Designing a nanobody against GfV-B16-ORF1

The starting design is a nanobody whose three CDR loops sit against a helical patch on GfV-B16-ORF1, from Ichnoviriform. Every structure here is modelled, and every verdict on binding is a prediction drawn from it, not a measurement.

Starting nanobody: EVQLVESGGGLVQAGDSLRLSCTASGRTSGINIVAWFRQAPGKEREFVSVILTDYNVADYADSVRGRFSISADSAKNTVYLQMNSLKPEDTAVYYCAVITKFSSFSLSSESSYDHWGQGTQVTVSS

Target: MYCVVDVLGFKQSGEKFILKEFAMIIFDGETMKHWEFVVKPPYPFDNLLKEHQIMNLWMTRNVHGISWDSGTITHEESKPYIRKILKKARTIYVRGSEKKKWLQSVLGFSVHIVDLKKHECPSTMKLKELLGLTCAVDQYAMGFESAGENVKLIRRWMLQTNIIPESKENNCCRCPFSI

Folding the sequences together gives this model.
């Protein structure tokens, strides 16, 4: 069983990361499950240093579109939930050393985490181009990044490059967004 | 290309005020983080202030907090630095700078800024 994980969020003092969107795909060899959620802010926006207020507003406007005040679960609820789901994984795949480090800090247990950037996994922008995923119904057509869409793009790339084995369930149909 | 032009520098007495202007021209689309840095003779360039122009959210170096004020006029593509209660240690060449690339890690670091003006001299005499 493997998981593909991506996260989006904001910066805090020193490059500390504040989770906003968590997404993953779990594959057990037969079925694929997709989870995603948005985490409530840990404190009011005005408690951020001004530098971080500026950077976070910029990221909302230009990167992911996720507001500070959005979310359905608290940070306290998110960590045990992430740990519970991921403790069953044999291998966890992420793209980027910063996301790997963050995930290691949250899990609190030893697990095999592969940084796909070291396997030459392209950026999300390049993945859209390479995989031909410019279907108009996709949130990416609006220019915002989504962790939920990122894990789908990353998994398709992993299948095409044989990082994970193909199966009947993994065979590419036509564009999943085609009518 | 974006071009930045500073103006409003000059020679003043300690306790006086000056207003610097930074006007952007050329490819200004998507530029909304604008900062001021300064460089005194023989010193490294240091952060002064930054603004996110579309939200009017600002930050300042501790050495100028409460004395300097940064603001933006989006209609003119211009950012202002109002400098009050000037001290001789404020003597420097003042530069405006912008972030146009998606890889900024710190707004107080000059390495985060990819376009710079030519600078305007501010001299504060005692």
């Amino acid at each position: 069983m493997y998981c593909v994980v991506d996260v989006l969020g904001f910066k805090q003092s020193g490059e500390k990361f504040i989770l906003k969107e968590f997404a993953m795909i779990i594959f057990d060899g037969e079925t694929m499950k997709h989870w995603e959620f948005v985490v409530k802010p840990p404190y009011p926006f005005d408690n951020l240093l001004k530098e971080h207020q500026i950077m976070n507003l910029w990221m909302t406007r230009n990167v992911h579109g996720i507001s500070w005040d959005s979310g359905t679960i608290t940070h306290e609820e998110s960590k045990p939930y992430i740990r519970k789901i991921l403790k069953k994984a044999r291998t966890i795949y992420v793209r980027g050393s910063e996301k790997k480090k963050w995930l290691q800090s949250v899990l609190g247990f030893s697990v095999h985490i592969v940084d796909l950037k070291k396997h030459e996994c392209p950026s999300t922008m390049k993945l859209k181009e390479l995989l031909g995923l410019t279907c108009a119904v996709d949130q990416y057509a609006m220019g915002f990044e989504s962790a939920g869409e990122n894990v789908k793009l990353i998994r398709r790339w992993m299948l095409q490059t044989n990082i994970i084995p193909e199966s009947k369930e993994n065979n590419c149909c036509r564009c999943p967004f085609s009518i | 290309e974006v071009q930045l032009v500073e103006s409003g520098g000059g020679l003043v007495q300690a306790g006086d005020s000056l207003r610097l202007s930074c006007t952007a021209s050329g490819r200004t689309s998507g530029i909304n983080i604008v900062a001021w840095f300064r460089q005194a003779p023989g010193k490294e360039r240091e952060f002064v202030s930054v603004i996110l122009t579309d939200y009017n959210v600002a930050d300042y170096a501790d050495s100028v907090r409460g004395r300097f004020s940064i603001s933006a006029d989006s209609a003119k593509n211009t950012v202002y630095l109002q400098m009050n209660s000037l001290k001789p240690e404020d003597t420097a060449v003042y530069y405006c700078a912008v972030i146009t690339k998606f890889s900024s890690f710190s707004l107080s670091s000059e390495s985060s800024y990819d376009h710079w003006g030519q600078g305007t001299q501010v001299t504060v005499s005692s």

Numbering runs sequentially along each chain, not by an antibody scheme. The binder's Ile33, Leu52, Tyr55, Val57, Phe102 and Leu107 cover a hydrophobic surface formed by target Ile54, Met55, Leu57, Trp58 and Val63. Binder Asn32 hydrogen-bonds to target Trp58, and binder Asp54 forms a salt bridge with target Arg61. Each round alters the incumbent, the best design so far.

What do F105G and S106E do in CDR3? They are expected to reduce affinity sharply. Binder Phe105 grazed target Lys11 and Met55, and Ser106 hydrogen-bonded to target Glu51. The variant has no reliable pose, but a glutamate beside Glu51 could be repelled.

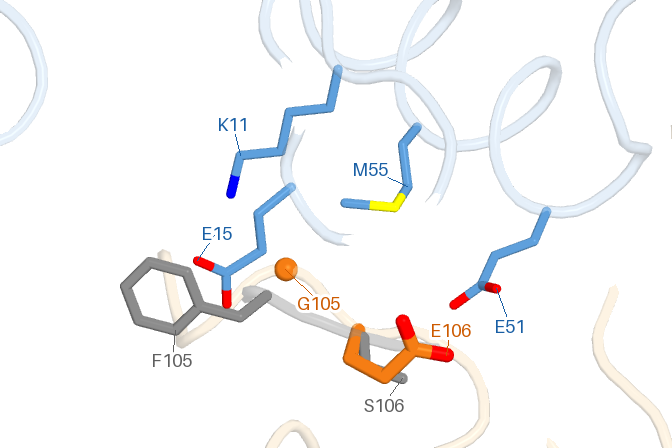
F105G and S106E are overlaid on the earlier pose, with old side chains gray, new ones orange and target Lys11, Glu15, Glu51 and Met55 blue. Only one of the repeated predictions is pictured each time, with dashes for its possible hydrogen bonds; only those that persist from model to model count as bonds in the text.

How do F105V and L107E fare? By the model, this variant is far less likely to bind, and it cannot be placed confidently. Binder Leu107 lay against target Glu51, Ile54 and Met55, its backbone hydrogen-bonded to Glu51. A carboxylate probably suits neither the hydrophobic neighbours nor the acidic one.

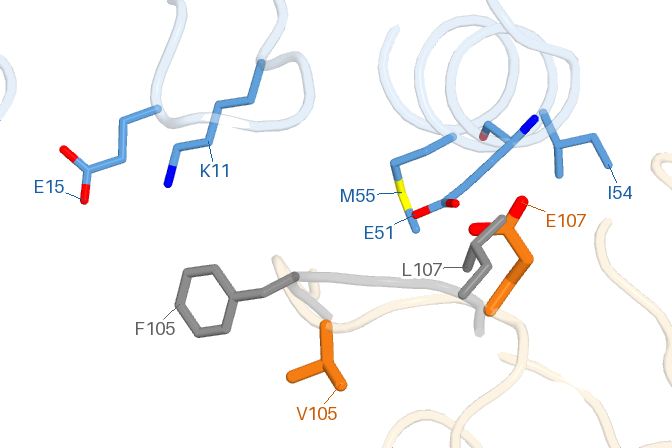
L107E and F105V appear near target Lys11, Glu51, Ile54 and Met55.

What about N32K with L107V? The pair is predicted to be harmful, and the pose is uncertain. Valine may fall short of target Ile54 and Met55, while lysine replaces a hydrogen-bond partner of target Trp58. Either could be responsible.

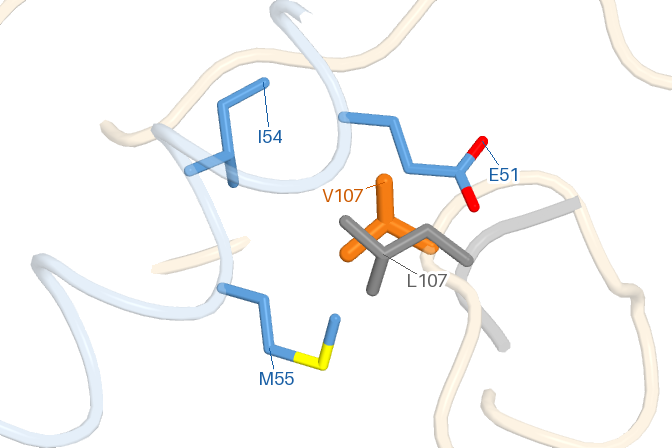
L107V is shown with target Glu51, Ile54 and Met55.

What follows from L52G and L107N? A large loss of affinity is expected. Between them, these binder leucines covered target Ile54, Met55, Leu57 and Trp58. No dependable pose emerges, plausibly because glycine and asparagine offer little hydrophobic surface.

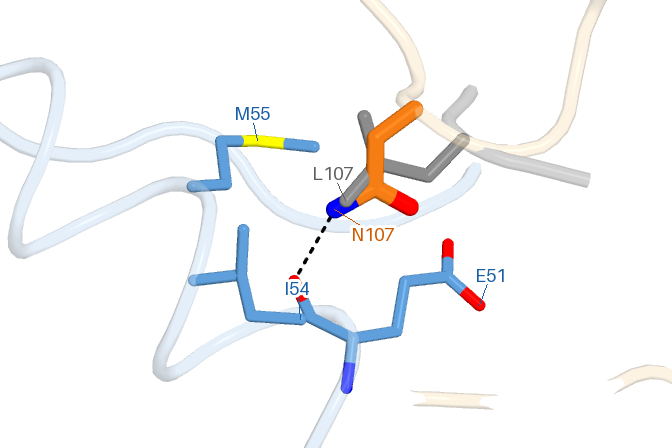
L107N sits beside target Glu51, Ile54 and Met55.

How does a round of N32T, V50Y, L52D and F102I turn out? It is predicted to be very harmful, leaving the pose unresolved. Aspartate puts charge where binder Leu52 met hydrophobic residues, tyrosine adds bulk near target Ile54, and isoleucine replaces a ring lying on target Trp58 and Val63. Their effects cannot be separated.

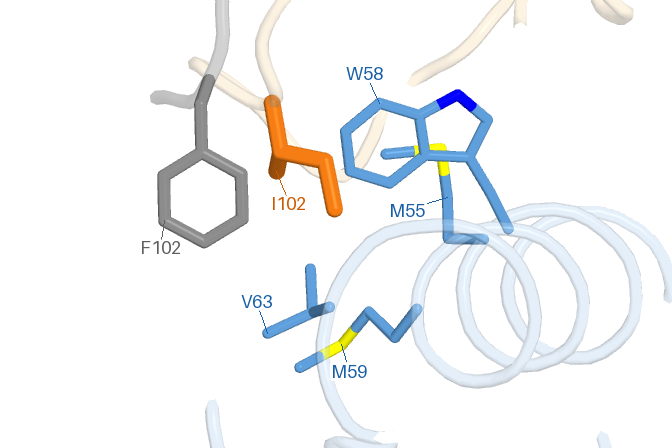
F102I is drawn among target Met55, Trp58, Met59 and Val63.

What if N32T comes with S104D? This pair is expected to enhance affinity, and the variant becomes the incumbent. The pose shifts: binder Thr32 only brushes target Trp58 and Asn62, without the old hydrogen bond, and Asp104 has no steady partner where serine grazed target Lys11. These contacts do not explain the gain.

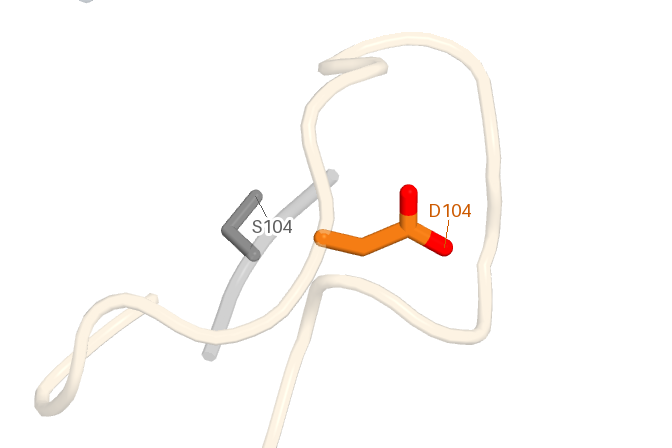
S104D is shown with no target residue near enough to draw.

Where do V57Y and L107I lead? The model makes binding far less likely and gives no trustworthy pose. Binder Val57 and Leu107 both rested on target Ile54. Tyrosine may crowd that spot, or isoleucine, which branches nearer the backbone, may fit less well than leucine.

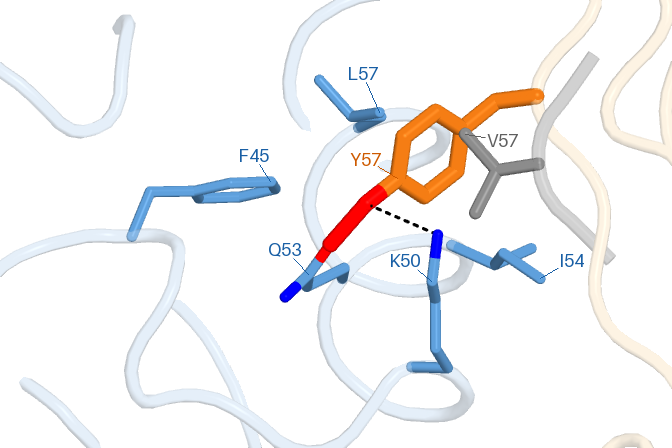
V57Y appears with target Lys50, Gln53, Ile54 and Leu57.

What is the effect of F105E with L107K? Affinity is expected to fall steeply, and no clear pose remains. Both old side chains touched target Met55. Lysine might pair with target Glu51, but that seems a poor trade for hydrophobic packing.

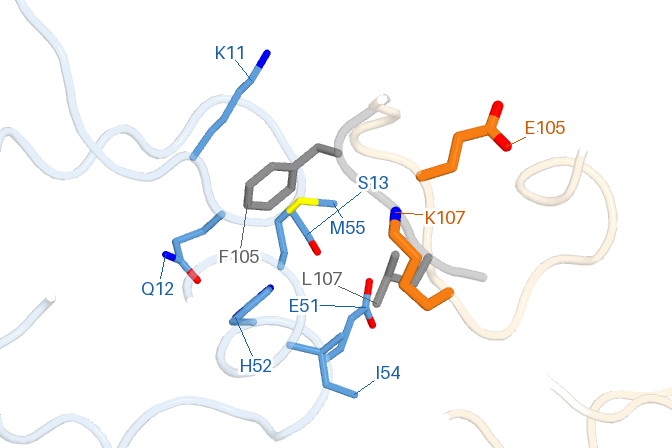
L107K and F105E lie near target Lys11, Glu51, Ile54 and Met55.

And G30F, V57M, F105D and L107E together? They are predicted to be strongly harmful. Binder Gly30 had no steady contact, whereas the other three positions touched target Ile54 or Met55. The new arrangement is uncertain, but two acids near that surface are plausible culprits.

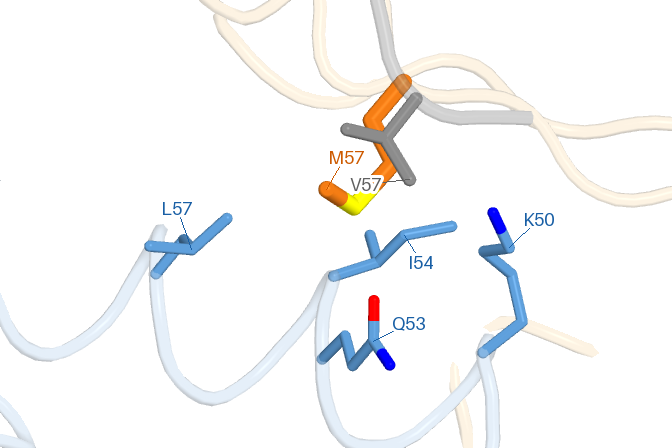
V57M is shown beside target Lys50, Gln53, Ile54 and Leu57.

What comes of T32Q, Y55H, V57I and F102L? The set is predicted to be helpful, and all four are carried forward. Binder Gln32, longer than threonine, lies against target Trp58 and Arg61 and hydrogen-bonds to Asn62. His55 keeps the contact with target Leu57, Ile57 reaches target Gln53 as well as Ile54, and Leu102 holds target Trp58 while trading Met59 for Val63. Elsewhere, binder Phe105 settles onto target Met55, and Asp54 loses its packing against target Arg61. Glutamine's reach may help, but no swap is isolated.

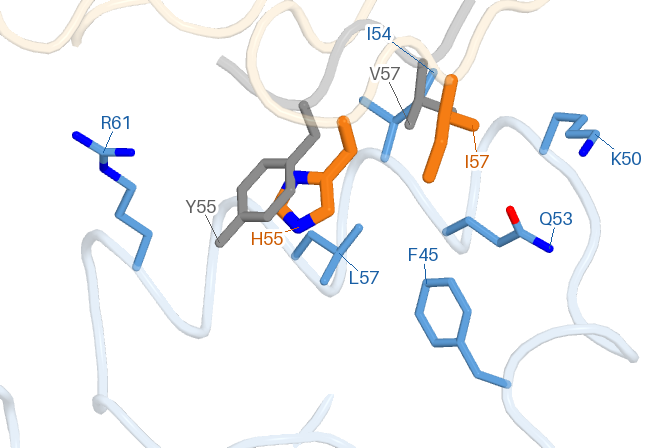
V57I and Y55H appear with target Gln53, Ile54, Leu57 and Arg61.

How does this incumbent take Q32N, L52N, H55F and I57V? By the model it becomes much less likely to bind, with no settled pose. Shorter side chains at binder positions 32 and 57 may miss target Asn62 and Gln53, and a polar amide replaces the leucine on target Ile54 and Leu57.

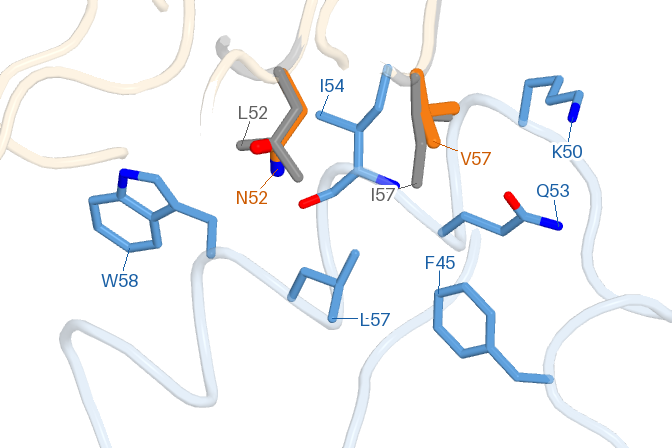
I57V and L52N are overlaid on the earlier pose near target Gln53, Ile54, Leu57 and Trp58.

What happens with Q32S, I33Q, L52V and I57V? They are expected to reduce affinity greatly, and the variant cannot be positioned reliably. Three side chains shrink, and binder position 33, which rested on target Ile54 and Trp58, turns polar. Coverage of the helix probably suffers.

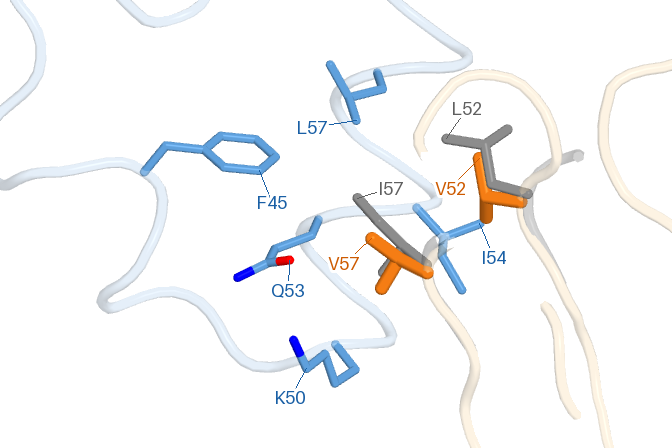
I57V and L52V are overlaid on the earlier pose beside target Gln53, Ile54 and Leu57.

What do D104G and F105W bring? They are expected to enhance affinity, and both join the incumbent. Binder Asp104 had by now formed a salt bridge with target Lys11, which glycine gives up. Where Phe105 lay on target Met55 and Trp58, Trp105 packs against Lys11, Glu15, Lys16 and Phe17 in the target's strands, and against Glu98. It hydrogen-bonds to Glu98 and, backbone to backbone, to target Ser13. Binder Ser103 gains a backbone hydrogen bond to Lys11, and Leu102 adds target Met55 and Met59. Tryptophan offers a broad ring with a hydrogen-bond donor, and glycine may let the loop turn to place it.

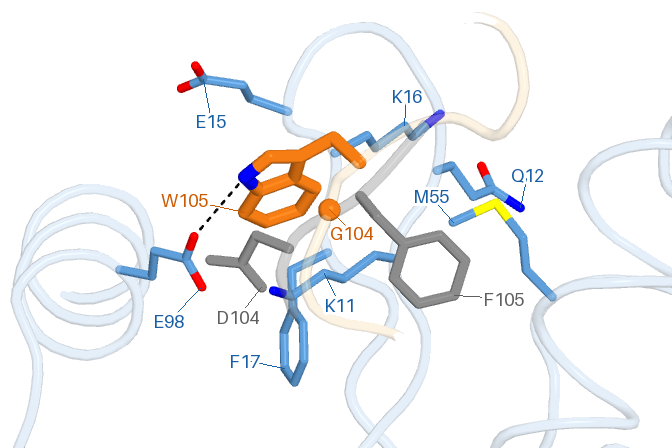
F105W and D104G, with the old binder laid onto the new pose, are shown with target Lys11, Glu15, Lys16, Phe17 and Glu98.

How do H55Y and W105D compare? They are predicted to be harmful. Binder Tyr55 still meets target Leu57, but Asp105 merely skims target Ser13 and Met55, and Ser103 loses its bond to target Lys11. Losing tryptophan is the likelier cause, apparently outweighing relief of a like-charge approach between binder Asp59 and target Glu51.

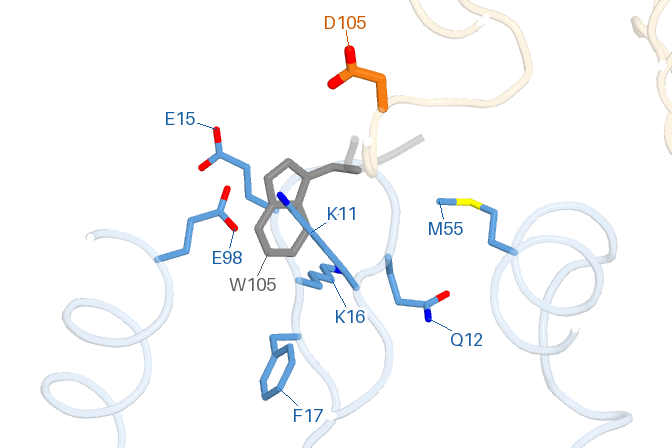
W105D is drawn with target Lys11, Glu15, Phe17, Met55 and Glu98.

What results from L52W and L107F? Binding is far less likely by the model, which finds no convincing pose. The binder's two leucines shared target Ile54, and aromatic rings, though hydrophobic, may be too bulky there.

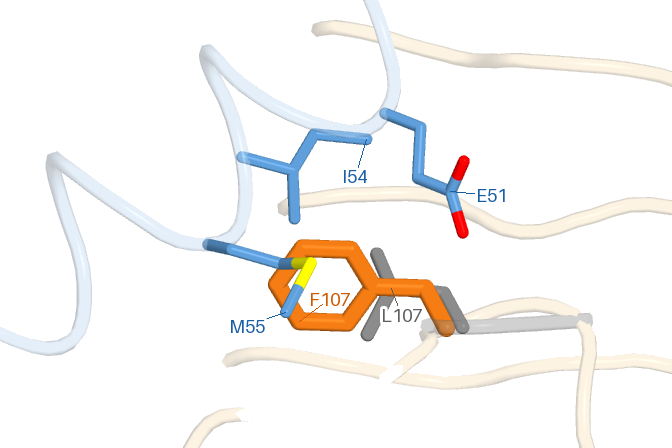
L107F is overlaid on the earlier pose by target Glu51, Ile54 and Met55.

What about K101R, L102I, G104D and W105V? These swaps are expected to reduce affinity. Binder Arg101 grazes target Trp58 as lysine did, and Ile102 keeps Trp58 but exchanges target Met55 and Met59 for Val63. Val105 makes no steady contact, Asp104 nears the like-charged target Glu98, and Ser103 loses its hydrogen bond. These losses probably outweigh binder Asp59 again moving clear of target Glu51.

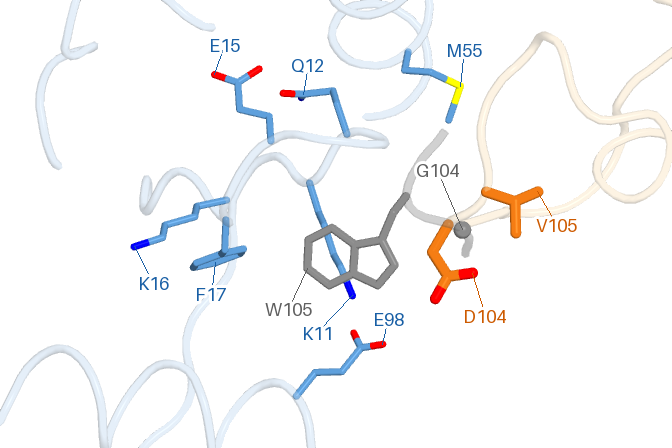
W105V and G104D appear near target Lys11, Phe17, Met55 and Glu98.

The best design overall carries N32Q, Y55H, V57I, F102L, S104G and F105W. Its interface is modelled confidently, and it is predicted to be far more likely to bind than the start.

Final nanobody: EVQLVESGGGLVQAGDSLRLSCTASGRTSGIQIVAWFRQAPGKEREFVSVILTDHNIADYADSVRGRFSISADSAKNTVYLQMNSLKPEDTAVYYCAVITKLSGWSLSSESSYDHWGQGTQVTVSS

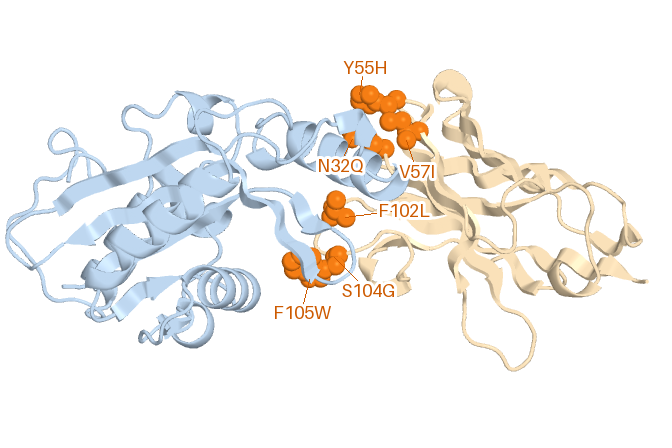
The final complex shows the target in pale blue and the binder in pale orange, with changed side chains as orange spheres.

The predictions favor closely fitted aliphatic side chains over the target helix from Ile54 to Met59, supplied by binder Ile33, Leu52, Ile57, Leu102 and Leu107. Around them, they favor Gln32 reaching target Asn62, a ring at position 55 on target Leu57, Asp54 paired with target Arg61, and Trp105, beside Gly104, extending onto the strands and target Glu98. They argue against small or acidic residues at binder position 105 and against replacing Leu52 or Leu107. Every variant that lost either leucine fared worse, although each carried other swaps too.